# Reading side-chain chemistry at a nanobody interface with a Lactococcus winged helix protein

How can a binder grip a patch where greasy side chains lie beside charged ones? It must cover the nonpolar surface while leaving polar groups with partners or water. Here the target is a winged helix-turn-helix domain-containing protein from Lactococcus, and the binder is a 117-residue nanobody.

Target sequence: MIQRLKYSMIWIRNEVLMMGKISQSDRILQFIKEKGSITRLQAANEVGAFELSARIVELEREGYTFIKEPIKVKNRYGDTVRVMQYSLFGE

Starting nanobody: QVQLQESGGGLVQPGGSLRLSCAASGSVSVSNNTGWYRQAPGKQRELVAAILSDGRLYYADSVKGRFTISRDNAKNTVYLQMNSLKPEDTAVYYCTAYVVRSGVRYWGQGTQVTVSS

In silico complex, binder last:
Amino acid sequence: MIQRLKYSMIWIRNEVLMMGKISQSDRILQFIKEKGSITRLQAANEVGAFELSARIVELEREGYTFIKEPIKVKNRYGDTVRVMQYSLFGE
Amino acid sequence: QVQLQESGGGLVQPGGSLRLSCAASGSVSVSNNTGWYRQAPGKQRELVAAILSDGRLYYADSVKGRFTISRDNAKNTVYLQMNSLKPEDTAVYYCTAYVVRSGVRYWGQGTQVTVSS
């Protein structure tokens, strides 16, 4: 009984973690469809996704095509930083 | 129904030039994300060049400095100027347009480019 409950809770936890990643990927796609592109700064601040490059790789494995371009942007302190810009080119 | 039609392919010697054209018709506009893929026998299809709806340009590393993508919105046409052609550029070239909002992608039928002595 107790071991079955322990394995059930582990399985449920893994399902919740996977659903969270799917939700981030959907939010990233929606952001790109609305704004045209996304950077890791936008992903963190606007979408709550802190591992944008990993999410992009997962989306590519699902069949999405991205154009990836390094760009320079200002952070909130006025510093120029280099980030990768991702634009959607296919599904 | 043919919504993208390529032209300008052919046989050319190494070092030569070709200009590919892709005429869009109907509801398909070249103001969308548009570009060119190529596929050589036994290889995966690869994105060669793109021009995005906001005007940003992309080129694969293998073609930078030799190929130029452009579009003419009035003629609803996208062009790929290919200079300094190499045998490695031999492939079928496909025009594509992608409408980001709807997620719909259009493909042309392809045009053969052969670079050979």
């Amino acid at each position: 009984m107790i071991q079955r409950l322990k394995y059930s809770m582990i399985w449920i936890r893994n399902e919740v973690l996977m659903m969270g990643k799917i939700s981030q990927s959907d939010r990233i796609l929606q952001f790109i469809k609305e704004k045209g592109s996304i950077t890791r700064l936008q992903a963190a601040n606007e979408v709550g996704a802190f591992e944008l490059s990993a999410r992009i790789v997962e989306l590519e494995r699902e069949g999405y095509t991205f154009i990836k371009e390094p760009i320079k942007v200002k952070n909130r302190y006025g510093d120029t930083v280099r980030v990768m810009q991702y634009s959607l080119f296919g599904e | 129904q043919v919504q993208l039609q390529e032209s300008g392919g052919g046989l050319v010697q190494p070092g030569g030039s070709l200009r590919l054209s892709c005429a869009a018709s109907g509801s398909v506009s070249v103001s969308n994300n548009t570009g060119w893929y190529r596929q050589a026998p036994g290889k995966q299809r690869e994105l060669v060049a793109a021009i995005l709806s906001d005007g940003r340009l992309y080129y694969a590393d293998s073609v930078k400095g030799r190929f130029t993508i452009s579009r003419d919105n009035a003629k609803n046409t996208v062009y790929l100027q290919m200079n300094s052609l190499k045998p490695e550029d031999t492939a079928v070239y496909y025009c594509t347009a992608y409408v980001v909002r709807s997620g719909v992608r259009y493909w042309g039928q392809g045009t053969q480019v052969t670079v050979s002595s």

Every structure and binding outcome here is a prediction, and none comes from measurement. Residues are numbered sequentially along each chain, not by an antibody scheme.

In the starting model, the nanobody's N33, Y37, L47, A50, L52, T96, Y98 and R105 surround target F89, while its L47, L52 and Y58 cover target I67. Substitutions always refer to the nanobody, and each design is compared with the baseline, the best sequence so far.

## 1. G35D

G35, in CDR1, only grazes target F89. In silico, the G35D variant's affinity declines relative to the baseline. No reliable complex emerges, perhaps because aspartate puts bulk and charge next to a hydrophobic ring.

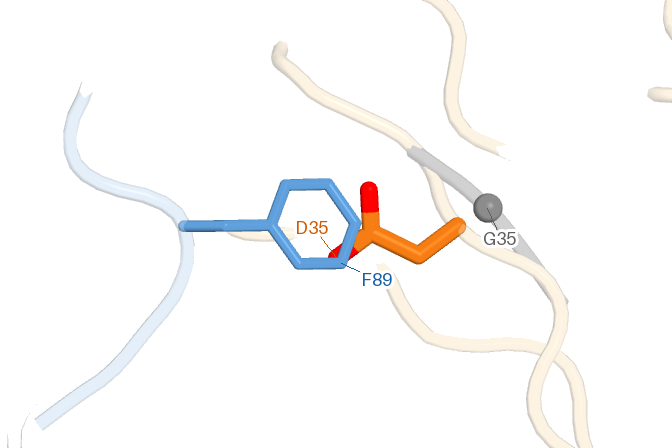
G35D near target F89, overlaid on the baseline pose, with the old side chain gray, the new one orange and target residues blue. These views use one predicted model apiece and draw its polar contacts as dashes; the description keeps to bonds found in a majority of the models.

## 2. Y98W

Y98, in CDR3, lies against target L88, F89, G90 and E91 and hydrogen-bonds to E91. Per the model, Y98W probably lowers affinity. The variant cannot be placed with confidence. Tryptophan is still aromatic, but its larger ring and missing hydroxyl may fit this stretch poorly.

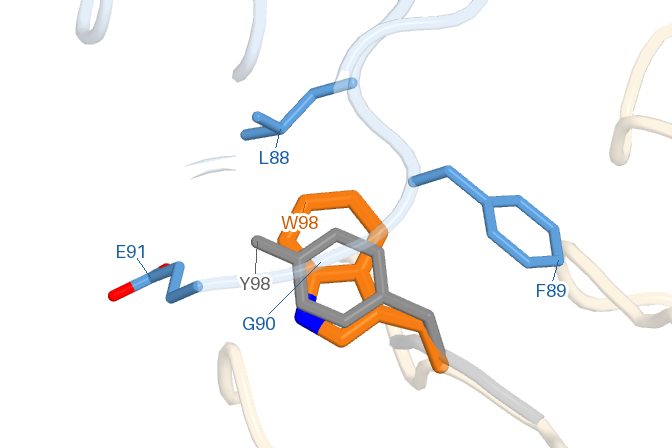
Y98W overlaid on the baseline pose, with target L88, F89, G90 and E91.

## 3. L57T/R105Q

L57, in CDR2, brushes target E69, while R105, in CDR3, rests against target F89 and hydrogen-bonds to its backbone. Placed in the baseline, L57T/R105Q favorably shifts predicted binding, and both substitutions are carried forward.

T57 makes no lasting target contact, and Q105 keeps the backbone bond without the packing. That bond apparently needs no positive charge, but the contacts do not explain the gain, and neither substitution can be credited alone.

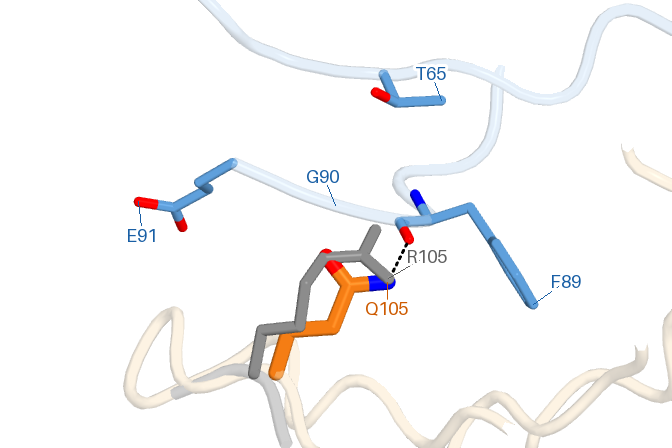
R105Q with target T65, F89, G90 and E91.

## 4. V100T

V100, in CDR3, nestles against target K33 and L88. The V100T variant's computed affinity falls far below the baseline's. T100 keeps the K33 contact but loses L88, and a new bond from the nanobody's Q105 to the target E91 backbone does not compensate. Threonine has nearly valine's shape, with a hydroxyl replacing a methyl, so this spot probably needs nonpolar surface.

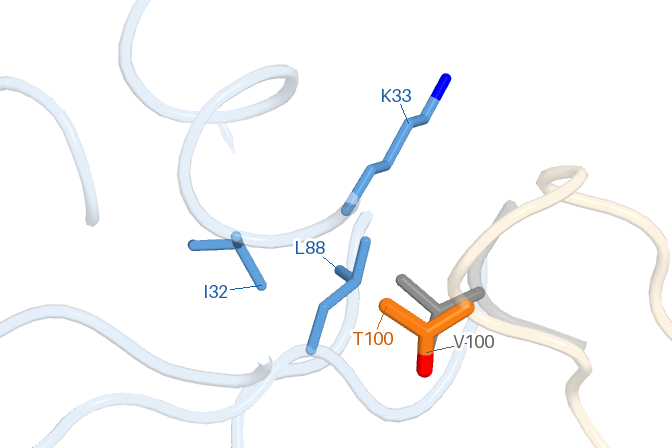
V100T with target I32, K33 and L88.

## 5. R101P

R101, in CDR3, makes only glancing contact with target K33 and E34. According to the model, R101P probably weakens binding greatly. No dependable pose is found. With so little contact to lose, the likelier cause is that proline restricts the backbone and distorts the loop.

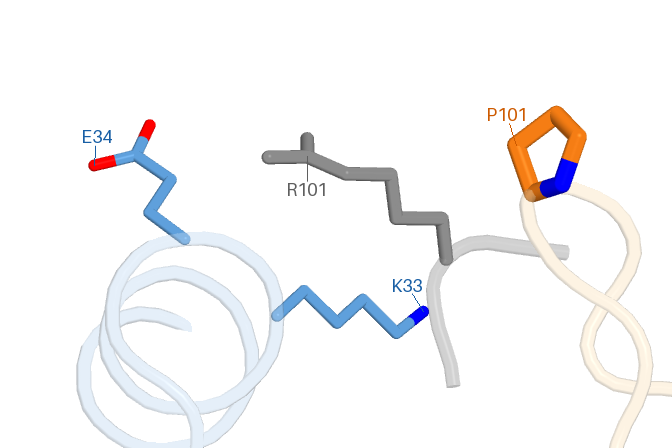
R101P overlaid on the baseline pose, with target K33 and E34.

## 6. R101K

The same arginine, skimming target K33 and E34, now becomes lysine. R101K leaves predicted binding about where it was, and the baseline keeps arginine. K101 just reaches target K33. Another flexible, positive side chain seems to serve equally well, which suggests that arginine's guanidinium group does nothing special here.

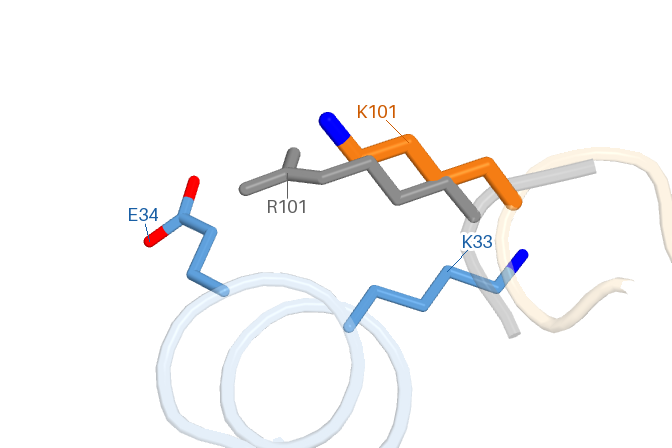
R101K with target K33 and E34.

## 7. Y58H/V100N

Y58, in CDR2, leans on target I67, and V100 on target K33 and L88. In silico, the Y58H/V100N variant's affinity drops steeply.

H58 keeps I67 and adds a hydrogen bond to target E69, but N100 only skims target I32, K33, G36 and L88. The nanobody's L52 trades target F89 for S87, and the bonds from its R56 to target S87 and its Y98 to target E91 disappear. Design 4 makes the polar residue at 100 a suspect, though this pair alone cannot settle it.

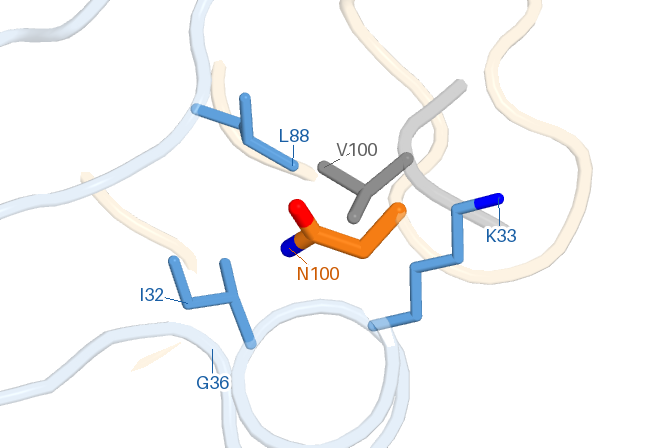
V100N with target I32, K33, G36 and L88.

## 8. Y98E

Y98 spans target L88 through E91 and bonds to that glutamate. Per the model, Y98E probably lowers affinity sharply. The complex becomes uncertain. Glutamate gives up the ring's broad surface and would plausibly repel target E91.

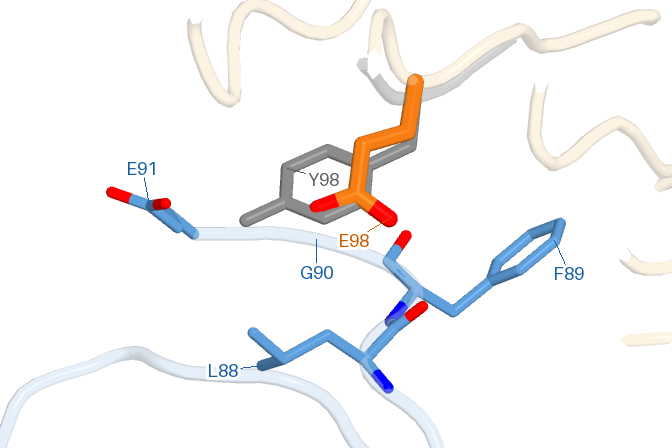
Y98E overlaid on the baseline pose, with target L88, F89, G90 and E91.

## 9. T34F

T34, in CDR1, has only marginal contact with target F89. Introducing T34F shifts predicted binding very unfavorably, and no trustworthy pose results. This position commonly points into a nanobody's core, so a large ring may disturb neighbors that do engage the target.

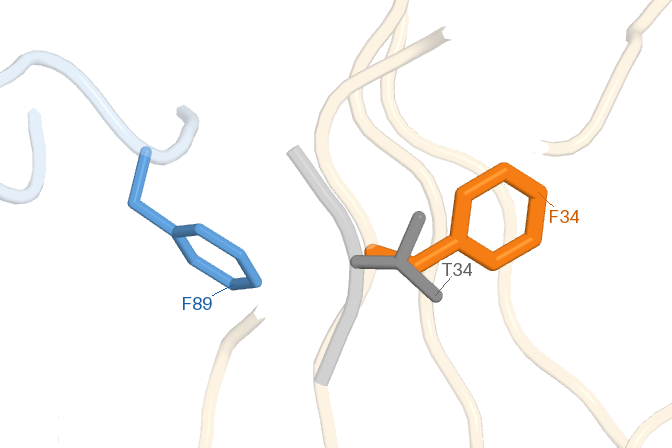
T34F with target F89.

## 10. N33Y

N33, in CDR1, hydrogen-bonds to the backbone of target L88 and sits against target F89. The N33Y variant's modelled affinity is far below the baseline's, and its placement is unreliable. Asparagine's short amide suits a nearby backbone group, whereas tyrosine's hydroxyl would probably overshoot it.

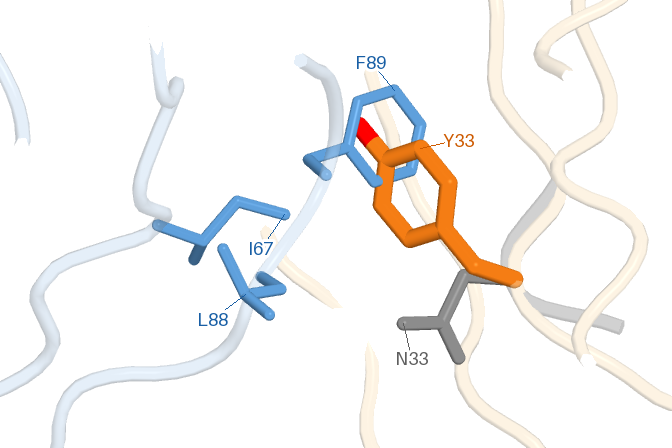
N33Y overlaid on the baseline pose, with target I67, L88 and F89.

## 11. R56K/Y58V

In CDR2, R56 hydrogen-bonds to target Q85 and S87 and lies along Q85, while Y58 covers target I67. The model suggests that R56K/Y58V greatly reduces affinity, and it settles on no convincing complex. Lysine offers fewer hydrogen-bond donors and valine has less reach, but their effects cannot be separated.

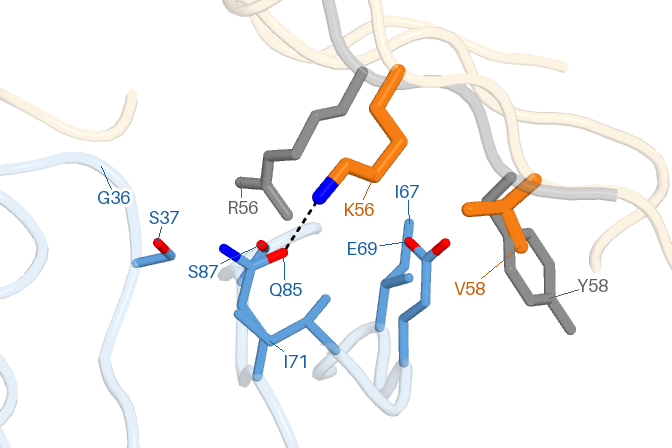
R56K/Y58V with target residues including I67, E69, I71, Q85 and S87.

## 12. N33A/G103S

N33 contacts target F89 and bonds to the target L88 backbone, while G103, in CDR3, lightly brushes target E91. Together, N33A/G103S moves predicted binding far in the unfavorable direction, leaving the pose in doubt. Alanine cannot make the amide's bond, and serine may restrict a bend that glycine allows. Either or both could be responsible.

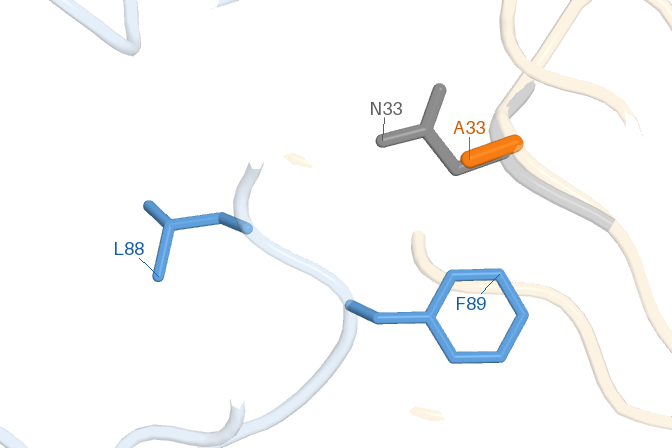
N33A overlaid on the baseline pose, with target L88 and F89.

## 13. Q105Y

Q105 hydrogen-bonds to the backbone of target F89. In silico, the Q105Y variant's affinity declines steeply, and no secure binding mode appears. Arginine and glutamine both make this bond with flexible side chains, so a rigid ring may be unable to present a polar group in the same place.

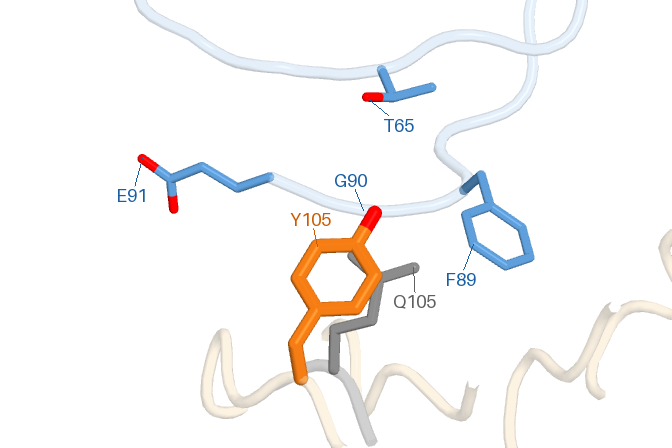
Q105Y with target T65, F89, G90 and E91.

## 14. T34L

T34 sits at the fringe of target F89. Per the model, T34L probably lowers affinity.

L34 makes no closer contact. The nanobody's Q105 gains a bond to the target E91 backbone, but its L52 leaves target F89 and its Y98 loses both packing and bonding with E91. As with phenylalanine, extra bulk here seems to unsettle the surrounding interface.

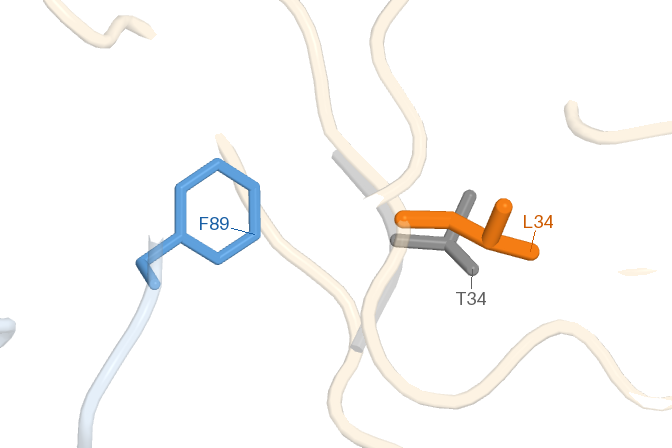
T34L with target F89.

## 15. Y98R

Y98 supplies a ring against target L88 through E91 and a hydrogen bond to E91. Placed in the baseline, Y98R makes predicted binding much weaker, with no well-defined complex. Although arginine could in principle pair with glutamate, three unsuccessful replacements suggest that this position needs tyrosine's particular combination of ring and hydroxyl.

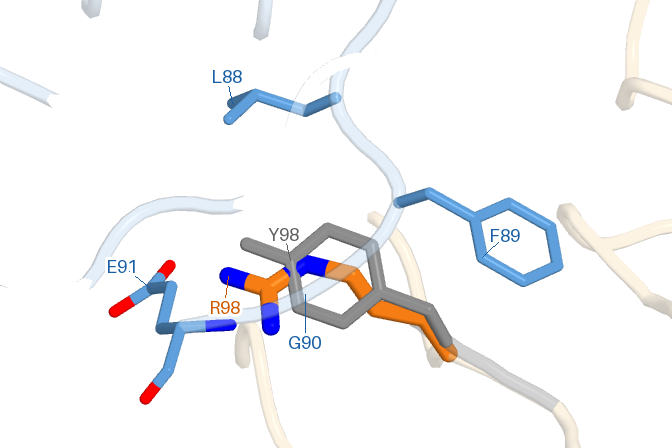
Y98R overlaid on the baseline pose, with target L88, F89, G90 and E91.

## 16. Y58H

Y58, resting on target I67, is now changed alone. The Y58H variant's computed affinity improves over the baseline, and the substitution is carried forward.

H58 holds I67 and hydrogen-bonds to target E69. The nanobody's L52 moves from target F89 to S87, and its R56 loses the bond to S87. Histidine seems to suit this boundary, offering a ring to the isoleucine and a donor to the glutamate. The result also points to V100N as the source of the loss in design 7.

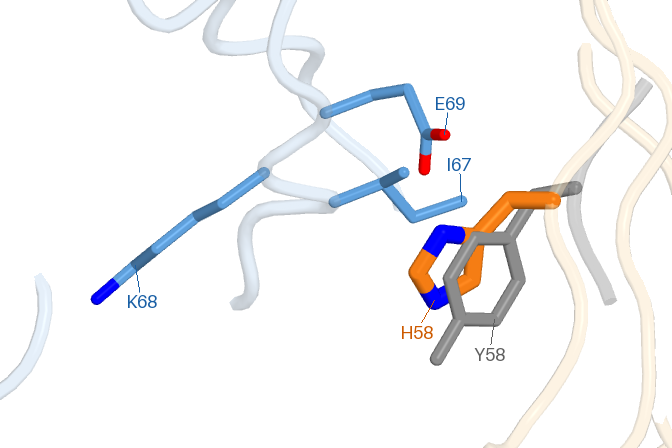
Y58H with target I67, K68 and E69.

## 17. G103Y

G103 has only a faint contact with target E91. By the model's estimate, G103Y probably lowers affinity a great deal.

Y103 lies against target L29, K33 and L88 and bonds to the L29 backbone, and the nanobody's R56, R101 and Q105 also gain contacts. However, its Y98 loses the bond to target E91, its V100 leaves target K33, and its L52 leaves target S87. The new ring appears to displace interactions worth more than those it adds.

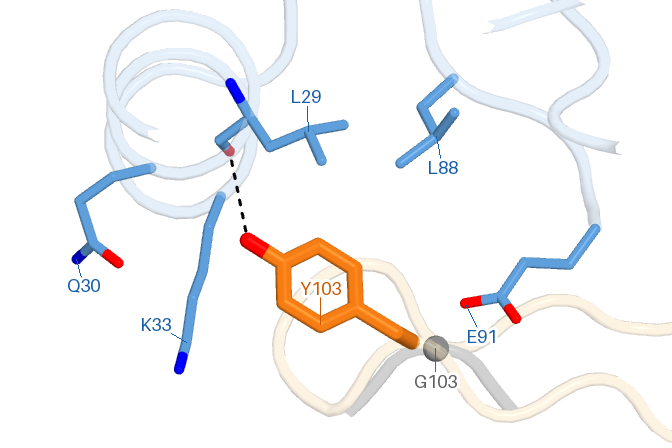
G103Y with target L29, Q30, K33, L88 and E91.

## 18. R56L

In the current baseline, R56 only grazes target I71 and Q85. R56L shifts predicted binding favorably and joins the baseline.

L56 fits against target E69, I71 and Q85. The nanobody's A50 and L52 gain contact with target I67, and its D54 bonds to target Q85. With arginine no longer making its hydrogen bonds, a compact hydrophobic side chain probably makes better use of I71 and the carbon portions of its neighbors.

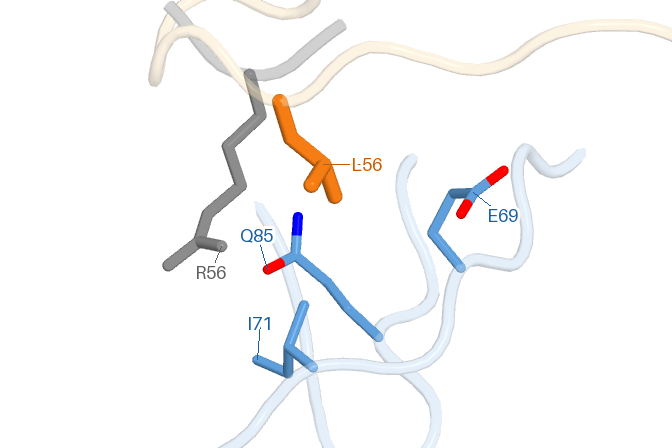
R56L with target E69, I71 and Q85.

## 19. G103P

G103 still lies just within reach of target E91. In silico, the G103P variant's affinity falls far short of the baseline's, and no credible pose is obtained. Every design replacing this glycine fares badly, so the loop may depend on its small size or backbone freedom.

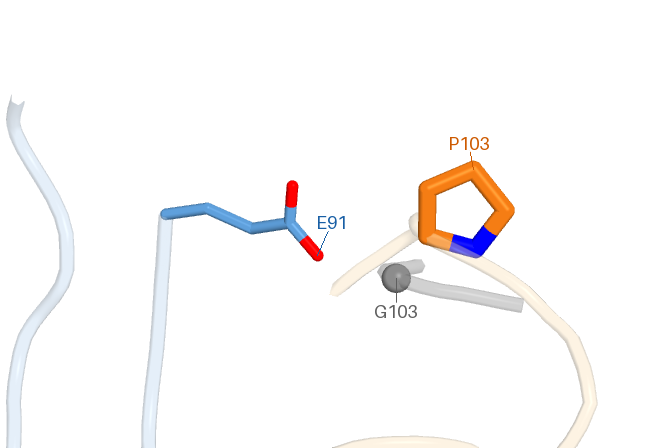
G103P overlaid on the baseline pose, with target E91.

## The resulting nanobody and what the target favors

The best overall is design 18, carrying R56L/L57T/Y58H/R105Q. Its interface is modelled with confidence, and its predicted binding is far better than that of the starting nanobody.

Final sequence: QVQLQESGGGLVQPGGSLRLSCAASGSVSVSNNTGWYRQAPGKQRELVAAILSDGLTHYADSVKGRFTISRDNAKNTVYLQMNSLKPEDTAVYYCTAYVVRSGVQYWGQGTQVTVSS

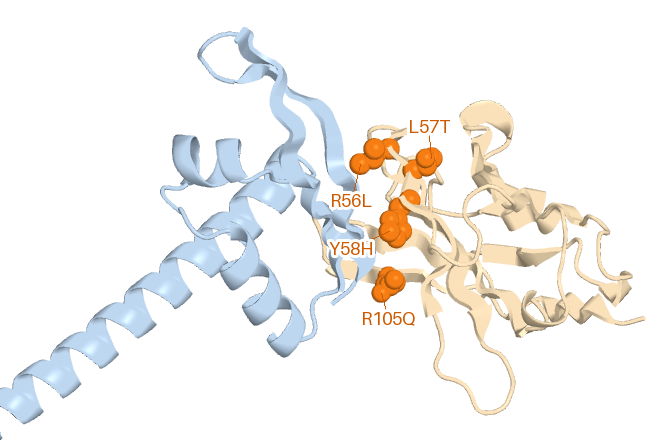
The final complex, with the target pale blue, the nanobody pale orange and the side chains that differ from the start as orange spheres.

The predictions favor a binder that encloses target F89, here with Y37, L47, A50, T96 and Y98, although only Y98 among these is varied. Around that center, they favor asparagine at nanobody position 33 and a flexible polar residue such as glutamine at 105, bonding to the target L88 and F89 backbones. Position 98 does best with tyrosine, which also bonds to target E91, and position 100 with nonpolar valine against target I32 and K33.

Along the target's strands, the models prefer histidine at nanobody position 58, bridging target I67 and E69, and then leucine at 56 against target I71, with the nanobody's D54 bonding to target Q85. They disfavor bulk at nanobody position 34, aspartate at 35, polarity at 100, proline at 101, tyrosine at 33 or 105, and replacing Y98 or G103. Even residues that scarcely meet the target are best changed cautiously, since they may hold the contacting side chains in place.